# Side-chain swaps in a nanobody against an archaeal DUF5655 protein

The starting design is a 123-residue nanobody, modelled with all three CDR loops against a DUF5655 domain-containing protein from Archaea. The structures and binding effects described here are computed, and only experiments could confirm them.

Target sequence: MKNPGHLFLWARLAEIVRDGSAGLPVTVDEPGDLRIETGAGRPFASVRIQLHHVGVYLLPLYYYPYILPSSLESKKSGAATLRFTNEEDAMIGELGTLIERCLSTIGNY

Starting design: AVQLQASGGGFVQPGGSLRLSCAASGFDVDEYAMGWFRQAPGKEREFVSAIPPLGDRTYYADSVKGRFTISRDNSKNTVYLQMNSLRAEDTATYYCAASKSPSVGIASAYKYWGQGTQVTVSS

Here is the predicted structure of the unmutated complex.
């Protein structure tokens, strides 16, 4: 684990992603690393502790970047990642909406 | 600062193998589509292979399908190109690049580029 000090932040983010993705196969679920696939075996989401942040990786966001709520735009890094550093960040609550939008895209790519 | 460092090139006989590496700094290699391009003297840069974020479905130019394999190692923040059954026409400078775009086969869609590594396939 790259930064154990982010474990509470990770746990909060992972709970939101896990709950929002209920029914999809979980391929890894261990402290600091949650990975979820579609029923067809494609990557869907992961939540991973990094050295300076916790990353929420969402493959649907790469193909459909406009599904990102404006409230989360400041968290976006690269093509498919939101980066969080603070477990009390008010924008964490918006992640559930994004996961719901991601689920609606699974059949399209 | 974002940097890409390609390495692993060299001289090899036809039918041989090489593995190219692209070490990234300043970003996680899972956050971008990562691609390999090559350029031989007197020719335009051409697409070789790409891997989208999270290592989903890989893409290959027709000329390298079945011989080359792109892969990603997040623990080393590195992308690889395993090149097998090498031919003289594979001789080129190989460049790795990073893109936010699903248009993985188009060089202009790639924002960050490495310096390249030379591959020479000769008897």
């Amino acid at each position: 684990m790259k930064n154990p000090g982010h474990l509470f932040l990770w746990a909060r983010l992972a709970e939101i992603v896990r709950d929002g993705s209920a029914g999809l196969p979980v391929t890894v679920d261990e402290p600091g690393d949650l990975r979820i696939e579609t029923g067809a075996g494609r990557p869907f989401a992961s939540v991973r502790i990094q050295l300076h942040h916790v990353g929420v990786y969402l493959l649907p966001l790469y193909y459909y970047p406009y599904i990102l709520p404006s409230s989360l735009e400041s968290k976006k890094s690269g093509a498919a990642t939101l980066r969080f550093t603070n477990e009390e960040d008010a924008m964490i609550g918006e992640l559930g909406t994004l996961i719901e939008r991601c689920l609606s895209t699974i059949g399209n790519y | 600062a974002v940097q890409l460092q390609a390495s692993g090139g060299g001289f090899v006989q036809p039918g041989g193998s090489l593995r190219l590496s692209c070490a990234a700094s300043g970003f996680d290699v899972d956050e971008y589509a990562m691609g390999w391009f090559r350029q031989a003297p007197g020719k335009e840069r051409e697409f070789v292979s790409a891997i989208p974020p999270l290592g989903d479905r890989t893409y290959y130019a027709d000329s390298v399908k079945g011989r080359f394999t792109i892969s990603r190692d997040n623990s080393k923040n590195t992308v690889y190109l395993q090149m097998n059954s090498l031919r003289a026409e594979d001789t080129a400078t190989y460049y790795c690049a990073a893109s936010k775009s699903p248009s993985v086969g188009i060089a202009s869609a790639y924002k960050y580029w490495g310096q390249g590594t030379q591959v020479t396939v000769s008897s």

Numbering runs sequentially along each chain and follows no antibody scheme. In CDR1, Asp28 hydrogen-bonds to target Tyr57, while Asp30 and Glu31 form salt bridges with target Arg48 and Arg83, respectively. In CDR2, Leu54 lies on a largely nonpolar patch, and Asp56 pairs with target Arg42, which is also near the like charge of binder Arg57. The binder's Ala33, Pro52, Pro53, Ser101 and Pro102 gather around Tyr62 on a target helix, and its Tyr32 and Lys100 rest on the target loop containing Gly78.

## Lysine in place of Leu54

Leu54 in CDR2 sits against target Pro43, Tyr57 and Leu59. With lysine here, the variant is predicted to bind far worse than the starting design. No reliable pose emerges, probably because a charged amine is costly to bury among nonpolar side chains.

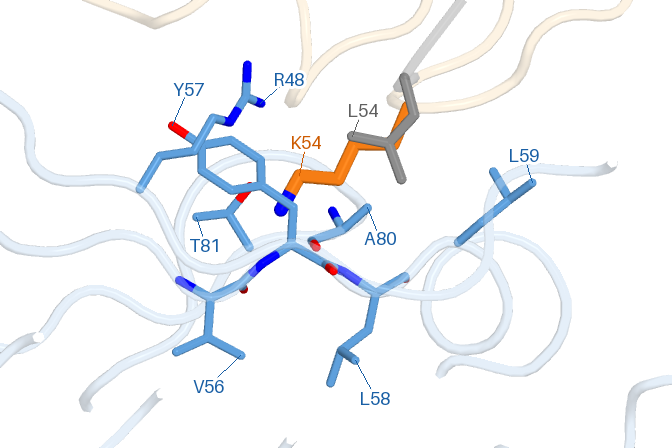
Lysine (orange) in place of Leu54 (gray), overlaid on the earlier pose, with target residues including Tyr57, Leu58 and Leu59 in blue. Throughout, dashed lines are the polar contacts of just the one model drawn; the discussion ignores those that don't recur across predictions.

## Valine in place of Ala33

Ala33 in CDR1 touches target Tyr62, and valine adds two methyl groups to it. The swap is predicted to be severely damaging. The binder's placement becomes uncertain, which suggests that there is little room for a branched side chain beside the ring.

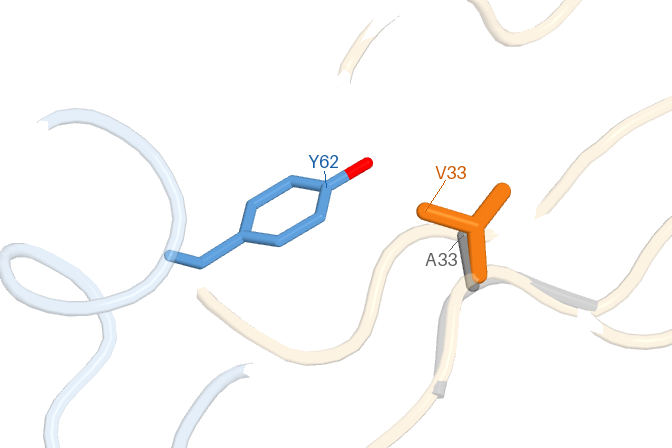
Valine in place of Ala33, overlaid on the earlier pose, with target Tyr62.

## Tyrosine in place of Asp56

Asp56 in CDR2 forms a salt bridge with target Arg42 and leans on target Pro43 and Leu59. Tyrosine in its place is computed to be unfavorable. The variant has no dependable pose, and losing the charge that complements the arginine is a plausible cause.

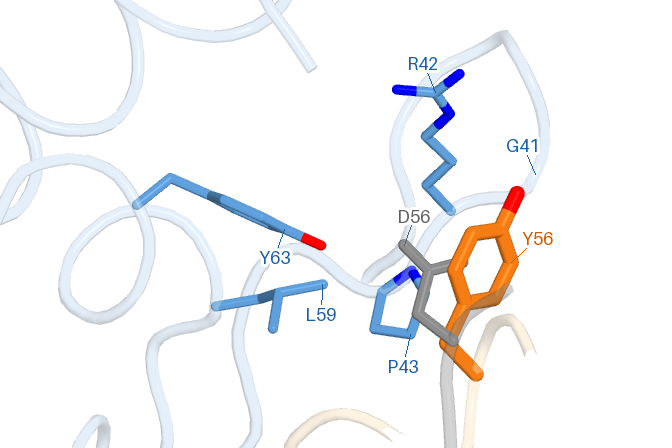
Tyrosine in place of Asp56, with target Arg42, Pro43, Leu59 and Tyr63.

## Lysine in place of Ser101

Ser101 in CDR3 is linked to target Tyr62 by a backbone hydrogen bond. The lysine variant is predicted to bind much worse, and its position on the target is unresolved. Although a backbone bond could in principle survive the swap, a long, charged side chain may disturb the loop shape that supports it.

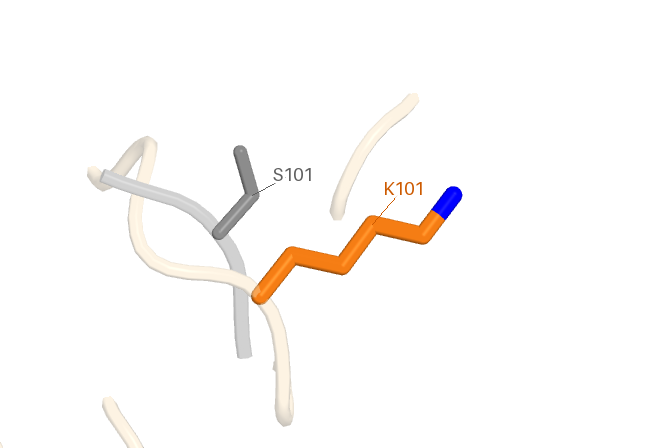
Lysine in place of Ser101, with no target residue close enough to draw.

## Methionine in place of Glu31

Glu31 in CDR1 pairs with target Arg83, hydrogen-bonds to target Ser77 and touches target Thr81, while its backbone bonds to that of target Ala79. Methionine here is predicted to be very harmful. No trustworthy pose remains, presumably because methionine offers similar reach without the carboxylate's charge or hydrogen bonding.

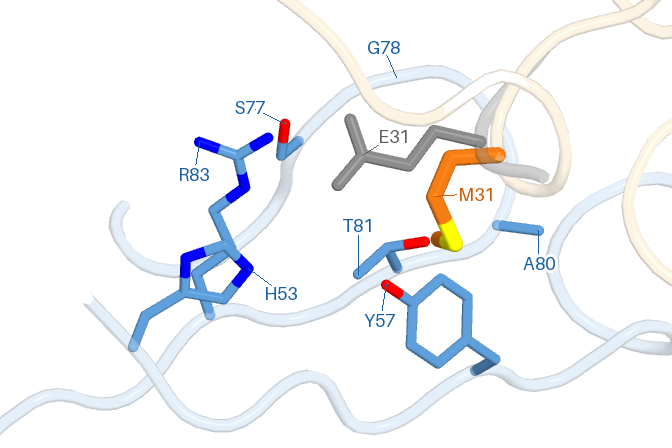
Methionine in place of Glu31, overlaid on the earlier pose, with target Ser77, Thr81 and Arg83.

## Tyrosine in place of Pro102

Pro102 in CDR3 lies against target Tyr62. Swapping it for tyrosine is computed to be strongly unfavorable, and the complex is poorly defined. Proline restricts the backbone and presents a compact surface to aromatic rings, and the swap may forfeit both properties.

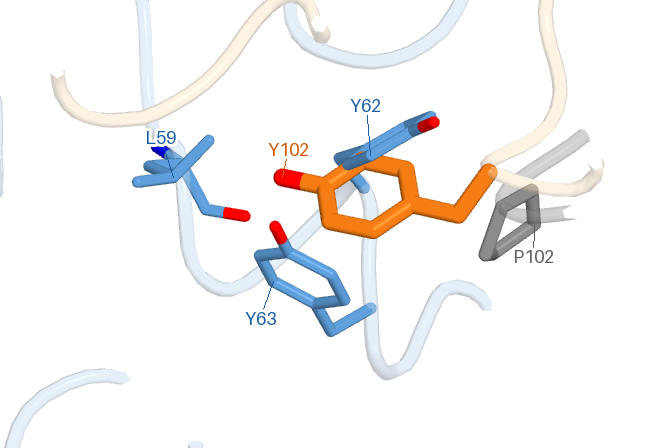
Tyrosine in place of Pro102, overlaid on the earlier pose, with target Leu59, Tyr62 and Tyr63.

## Phenylalanine in place of Leu54

Phenylalanine puts an aromatic ring where Leu54 meets target Pro43, Tyr57 and Leu59. This variant is predicted to bind far worse and cannot be placed with confidence. Taken with the lysine result, this suggests that the patch needs leucine's size and shape as well as its nonpolar character.

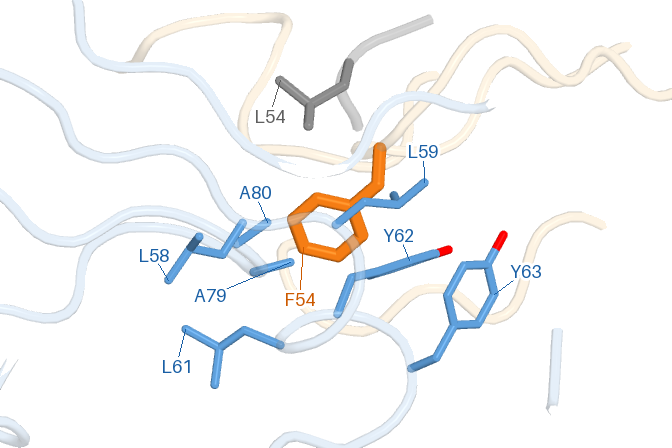
Phenylalanine in place of Leu54, overlaid on the earlier pose, with target Leu58, Leu59 and Tyr62.

## Phenylalanine in place of Asp30

Asp30 in CDR1 pairs with Arg48 and touches Tyr57, both on target strands. Phenylalanine here is predicted to be highly damaging. There is no settled pose to inspect, but the likely cost is a lost salt bridge, perhaps compounded by the ring's bulk.

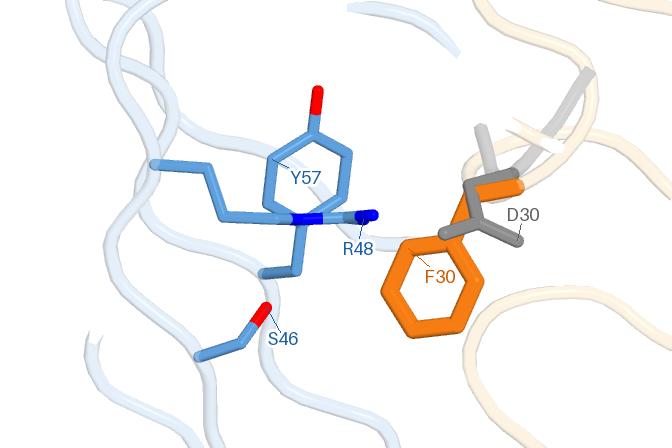
Phenylalanine in place of Asp30, overlaid on the earlier pose, with target Ser46, Arg48 and Tyr57.

## Isoleucine in place of Pro102

Isoleucine brings a branched aliphatic side chain to the spot where Pro102 meets target Tyr62. The variant is predicted to bind much worse, with no clear binding arrangement. Nonpolar surface alone apparently cannot stand in for proline.

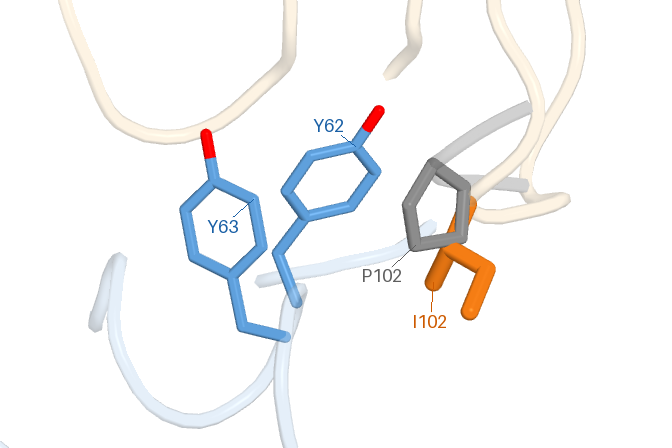
Isoleucine in place of Pro102, overlaid on the earlier pose, with target Tyr62 and Tyr63.

## Alanine in place of Pro102

Alanine reduces Pro102, the neighbor of target Tyr62, to a methyl side chain. The swap is computed to be very unfavorable and leaves the pose in doubt. Since small, branched and aromatic replacements fare alike, the loss of proline's ring is a better explanation than crowding.

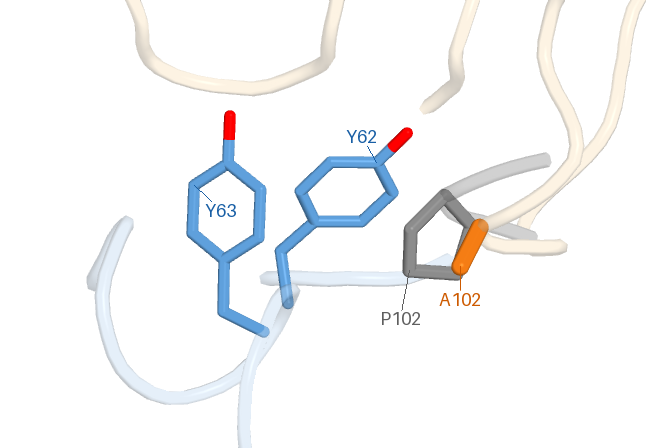
Alanine in place of Pro102, overlaid on the earlier pose, with target Tyr62 and Tyr63.

## Tryptophan in place of Pro52

Pro52 in CDR2 also borders target Tyr62. Tryptophan at this position is predicted to be severely harmful, and no convincing complex results. The large indole may not fit, or CDR2 may rely on proline for its shape.

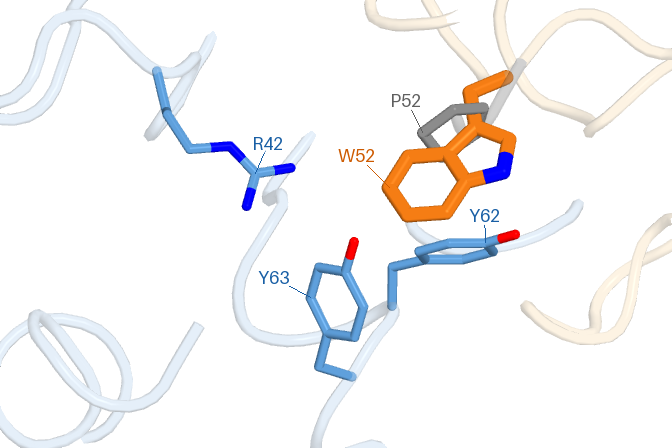
Tryptophan in place of Pro52, with target Arg42, Tyr62 and Tyr63.

## Serine in place of Gly105

Gly105 in CDR3 has no lasting contact with the target. With serine here, the variant is predicted to bind better than the starting design and becomes the best design so far.

Ser105 makes no stable contact either, but other contacts shift. Binder Asp28 trades its hydrogen bond to target Tyr57 for a salt bridge with target Arg83, binder Glu31 settles against target Ser77, and binder Asp56 gains a hydrogen bond to target Tyr63. Serine is less flexible than glycine and may act indirectly by steadying CDR3.

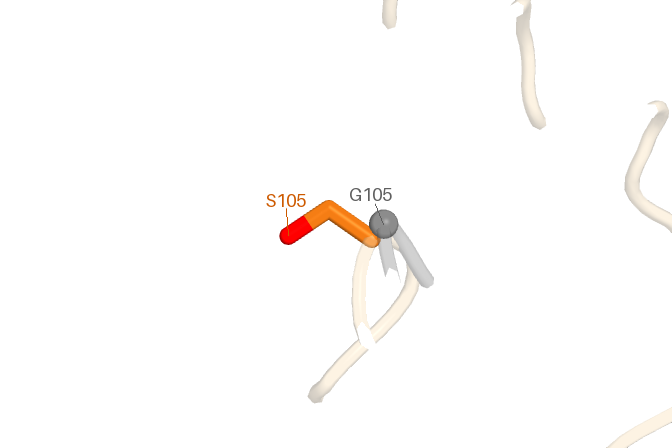
Serine in place of Gly105, with no target residue close enough to draw.

## Threonine in place of Lys100

In the design carrying Ser105, Lys100 of CDR3 rests on target Gly78 and Ala79. Threonine here is predicted to be advantageous and is carried forward. It touches the same residues, while binder Leu54 and Asp56 lose contact with target Pro43. The contacts do not explain the gain, though a short, neutral side chain may suit this uncharged stretch of loop.

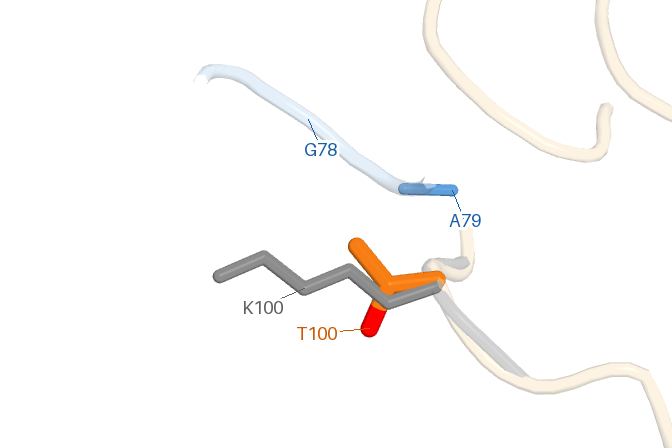
Threonine in place of Lys100, with target Gly78 and Ala79.

## Glutamate in place of Asp30

Asp30 forms a salt bridge with target Arg48, and glutamate lengthens it by one methylene group. The swap is computed to be favorable, so it joins Ser105 and Thr100 in the best design so far. The salt bridge persists, while binder Pro52 no longer touches target Tyr62. The extra reach may let the charges pair with less strain.

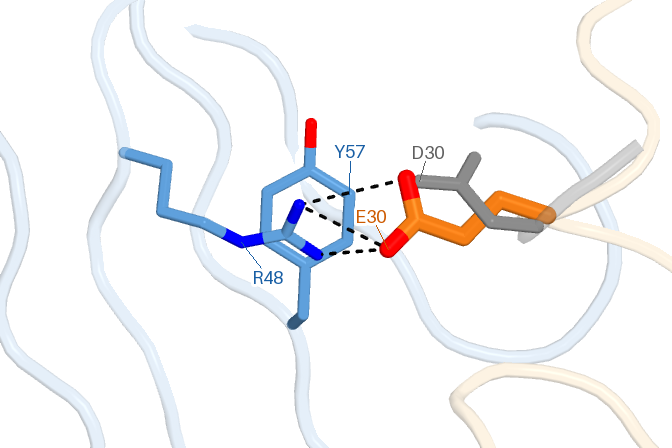
Glutamate in place of Asp30, with target Arg48 and Tyr57.

## Leucine in place of Asp56

Asp56 now pairs with target Arg42, touches target Leu59 and hydrogen-bonds to target Tyr63. The leucine variant is predicted to bind worse than the best design so far. Leu56 finds no steady partner, and binder Leu54 loses a contact with target Leu58. As with tyrosine, the missing carboxylate is the likely reason.

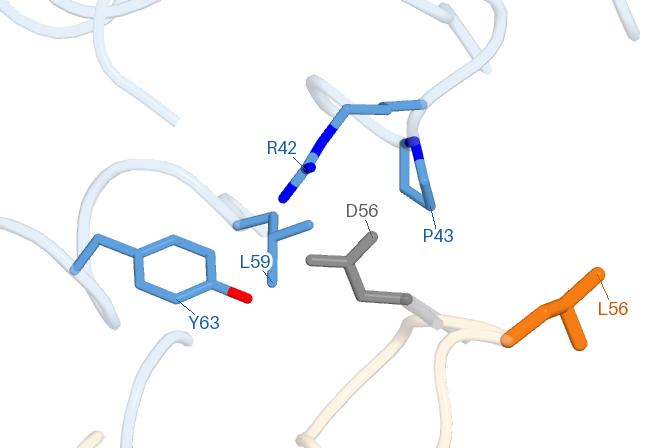
Leucine in place of Asp56, with target Arg42, Pro43, Leu59 and Tyr63.

## Threonine in place of Ile106

Ile106 in CDR3 makes no persistent contact with the target. Threonine in its place is predicted to be tolerated, leaving binding about the same, and is not carried forward. It does not engage the target either, which probably explains why the change in polarity matters so little.

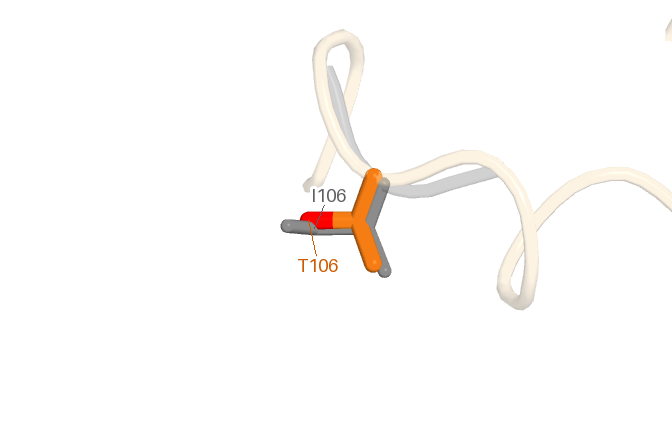
Threonine in place of Ile106, with no target residue close enough to draw.

## Leucine in place of Glu31

In the best design so far, Glu31 still engages target Ser77, Ala79, Thr81 and Arg83. Leucine here is predicted to be severely damaging. It gives up these contacts and touches only target Tyr57. Binder Asp28 also loses its salt bridge with target Arg83, and binder Leu54 parts from target Leu58. Like methionine, leucine seems unable to sustain this polar network.

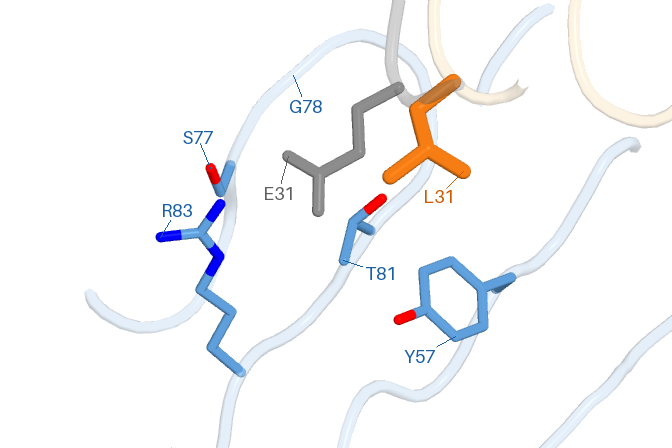
Leucine in place of Glu31, with target Tyr57, Ser77, Thr81 and Arg83.

## Glutamine in place of Glu31

Glutamine is a neutral counterpart of Glu31, which pairs with target Arg83 and bonds to the neighboring target loop. The variant is predicted to bind far worse. Gln31 retains the hydrogen bond to target Ser77, the backbone bond to target Ala79 and the contact with target Thr81, but the salt bridge is gone. Its packing against target Ser77 also lapses, as does that of binder Leu54 against target Leu58. With so much preserved, the charge appears to be what all three replacements at this position lack.

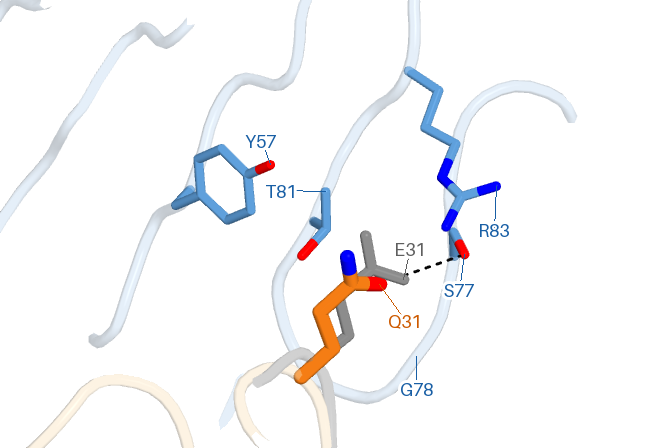
Glutamine in place of Glu31, with target Tyr57, Ser77, Thr81 and Arg83.

## Histidine in place of Glu30

Glu30 holds the salt bridge with target Arg48. Histidine here is predicted to be harmful, and the glutamate stays. His30 lies against target Tyr57 and hydrogen-bonds to it, but does not pair with the arginine. These contacts seem not to repay the lost charge, in keeping with the phenylalanine result.

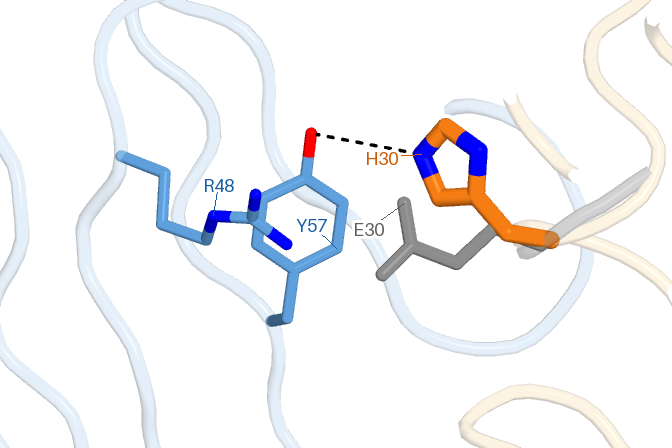
Histidine in place of Glu30, with target Arg48 and Tyr57.

## The design with Glu30, Thr100 and Ser105

The best design overall has serine in place of Gly105, threonine in place of Lys100 and glutamate in place of Asp30. It is predicted to bind far better than the starting design, and its interface is modelled with confidence.

Final sequence: AVQLQASGGGFVQPGGSLRLSCAASGFDVEEYAMGWFRQAPGKEREFVSAIPPLGDRTYYADSVKGRFTISRDNSKNTVYLQMNSLRAEDTATYYCAASTSPSVSIASAYKYWGQGTQVTVSS

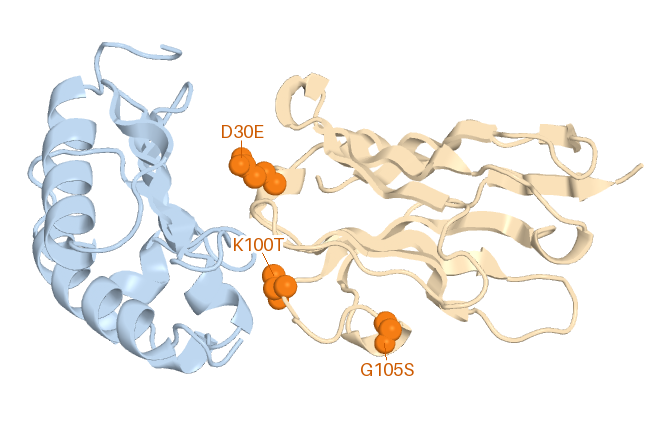
The whole final complex, with the target in pale blue, the binder in pale orange and the side chains that differ from the start as orange spheres.

## What the target wants from a binder

The predictions favor acidic side chains facing the target's arginines. Binder Glu31, joined by Asp28, pairs with target Arg83, and even glutamine is a poor substitute at position 31. Binder position 30 prefers glutamate to aspartate opposite target Arg48, and binder Asp56 serves both Arg42 and Tyr63 on the target.

They also favor compact, closely fitted packing. Binder Leu54 suits the target's Tyr57, Leu58 and Leu59, while binder Ala33, Pro53, Ser101 and Pro102 surround target Tyr62, although no variant tests Pro53. Elsewhere in the binder, proline is preferred to tryptophan at 52, threonine to lysine at 100 and serine to glycine at 105, whereas 106 accepts isoleucine or threonine.

The swaps to avoid, on these predictions, are those that remove the binder's negative charge at 30, 31 or 56, put lysine at 54 or 101, add bulk at 33, 52 or 54, or replace Pro102.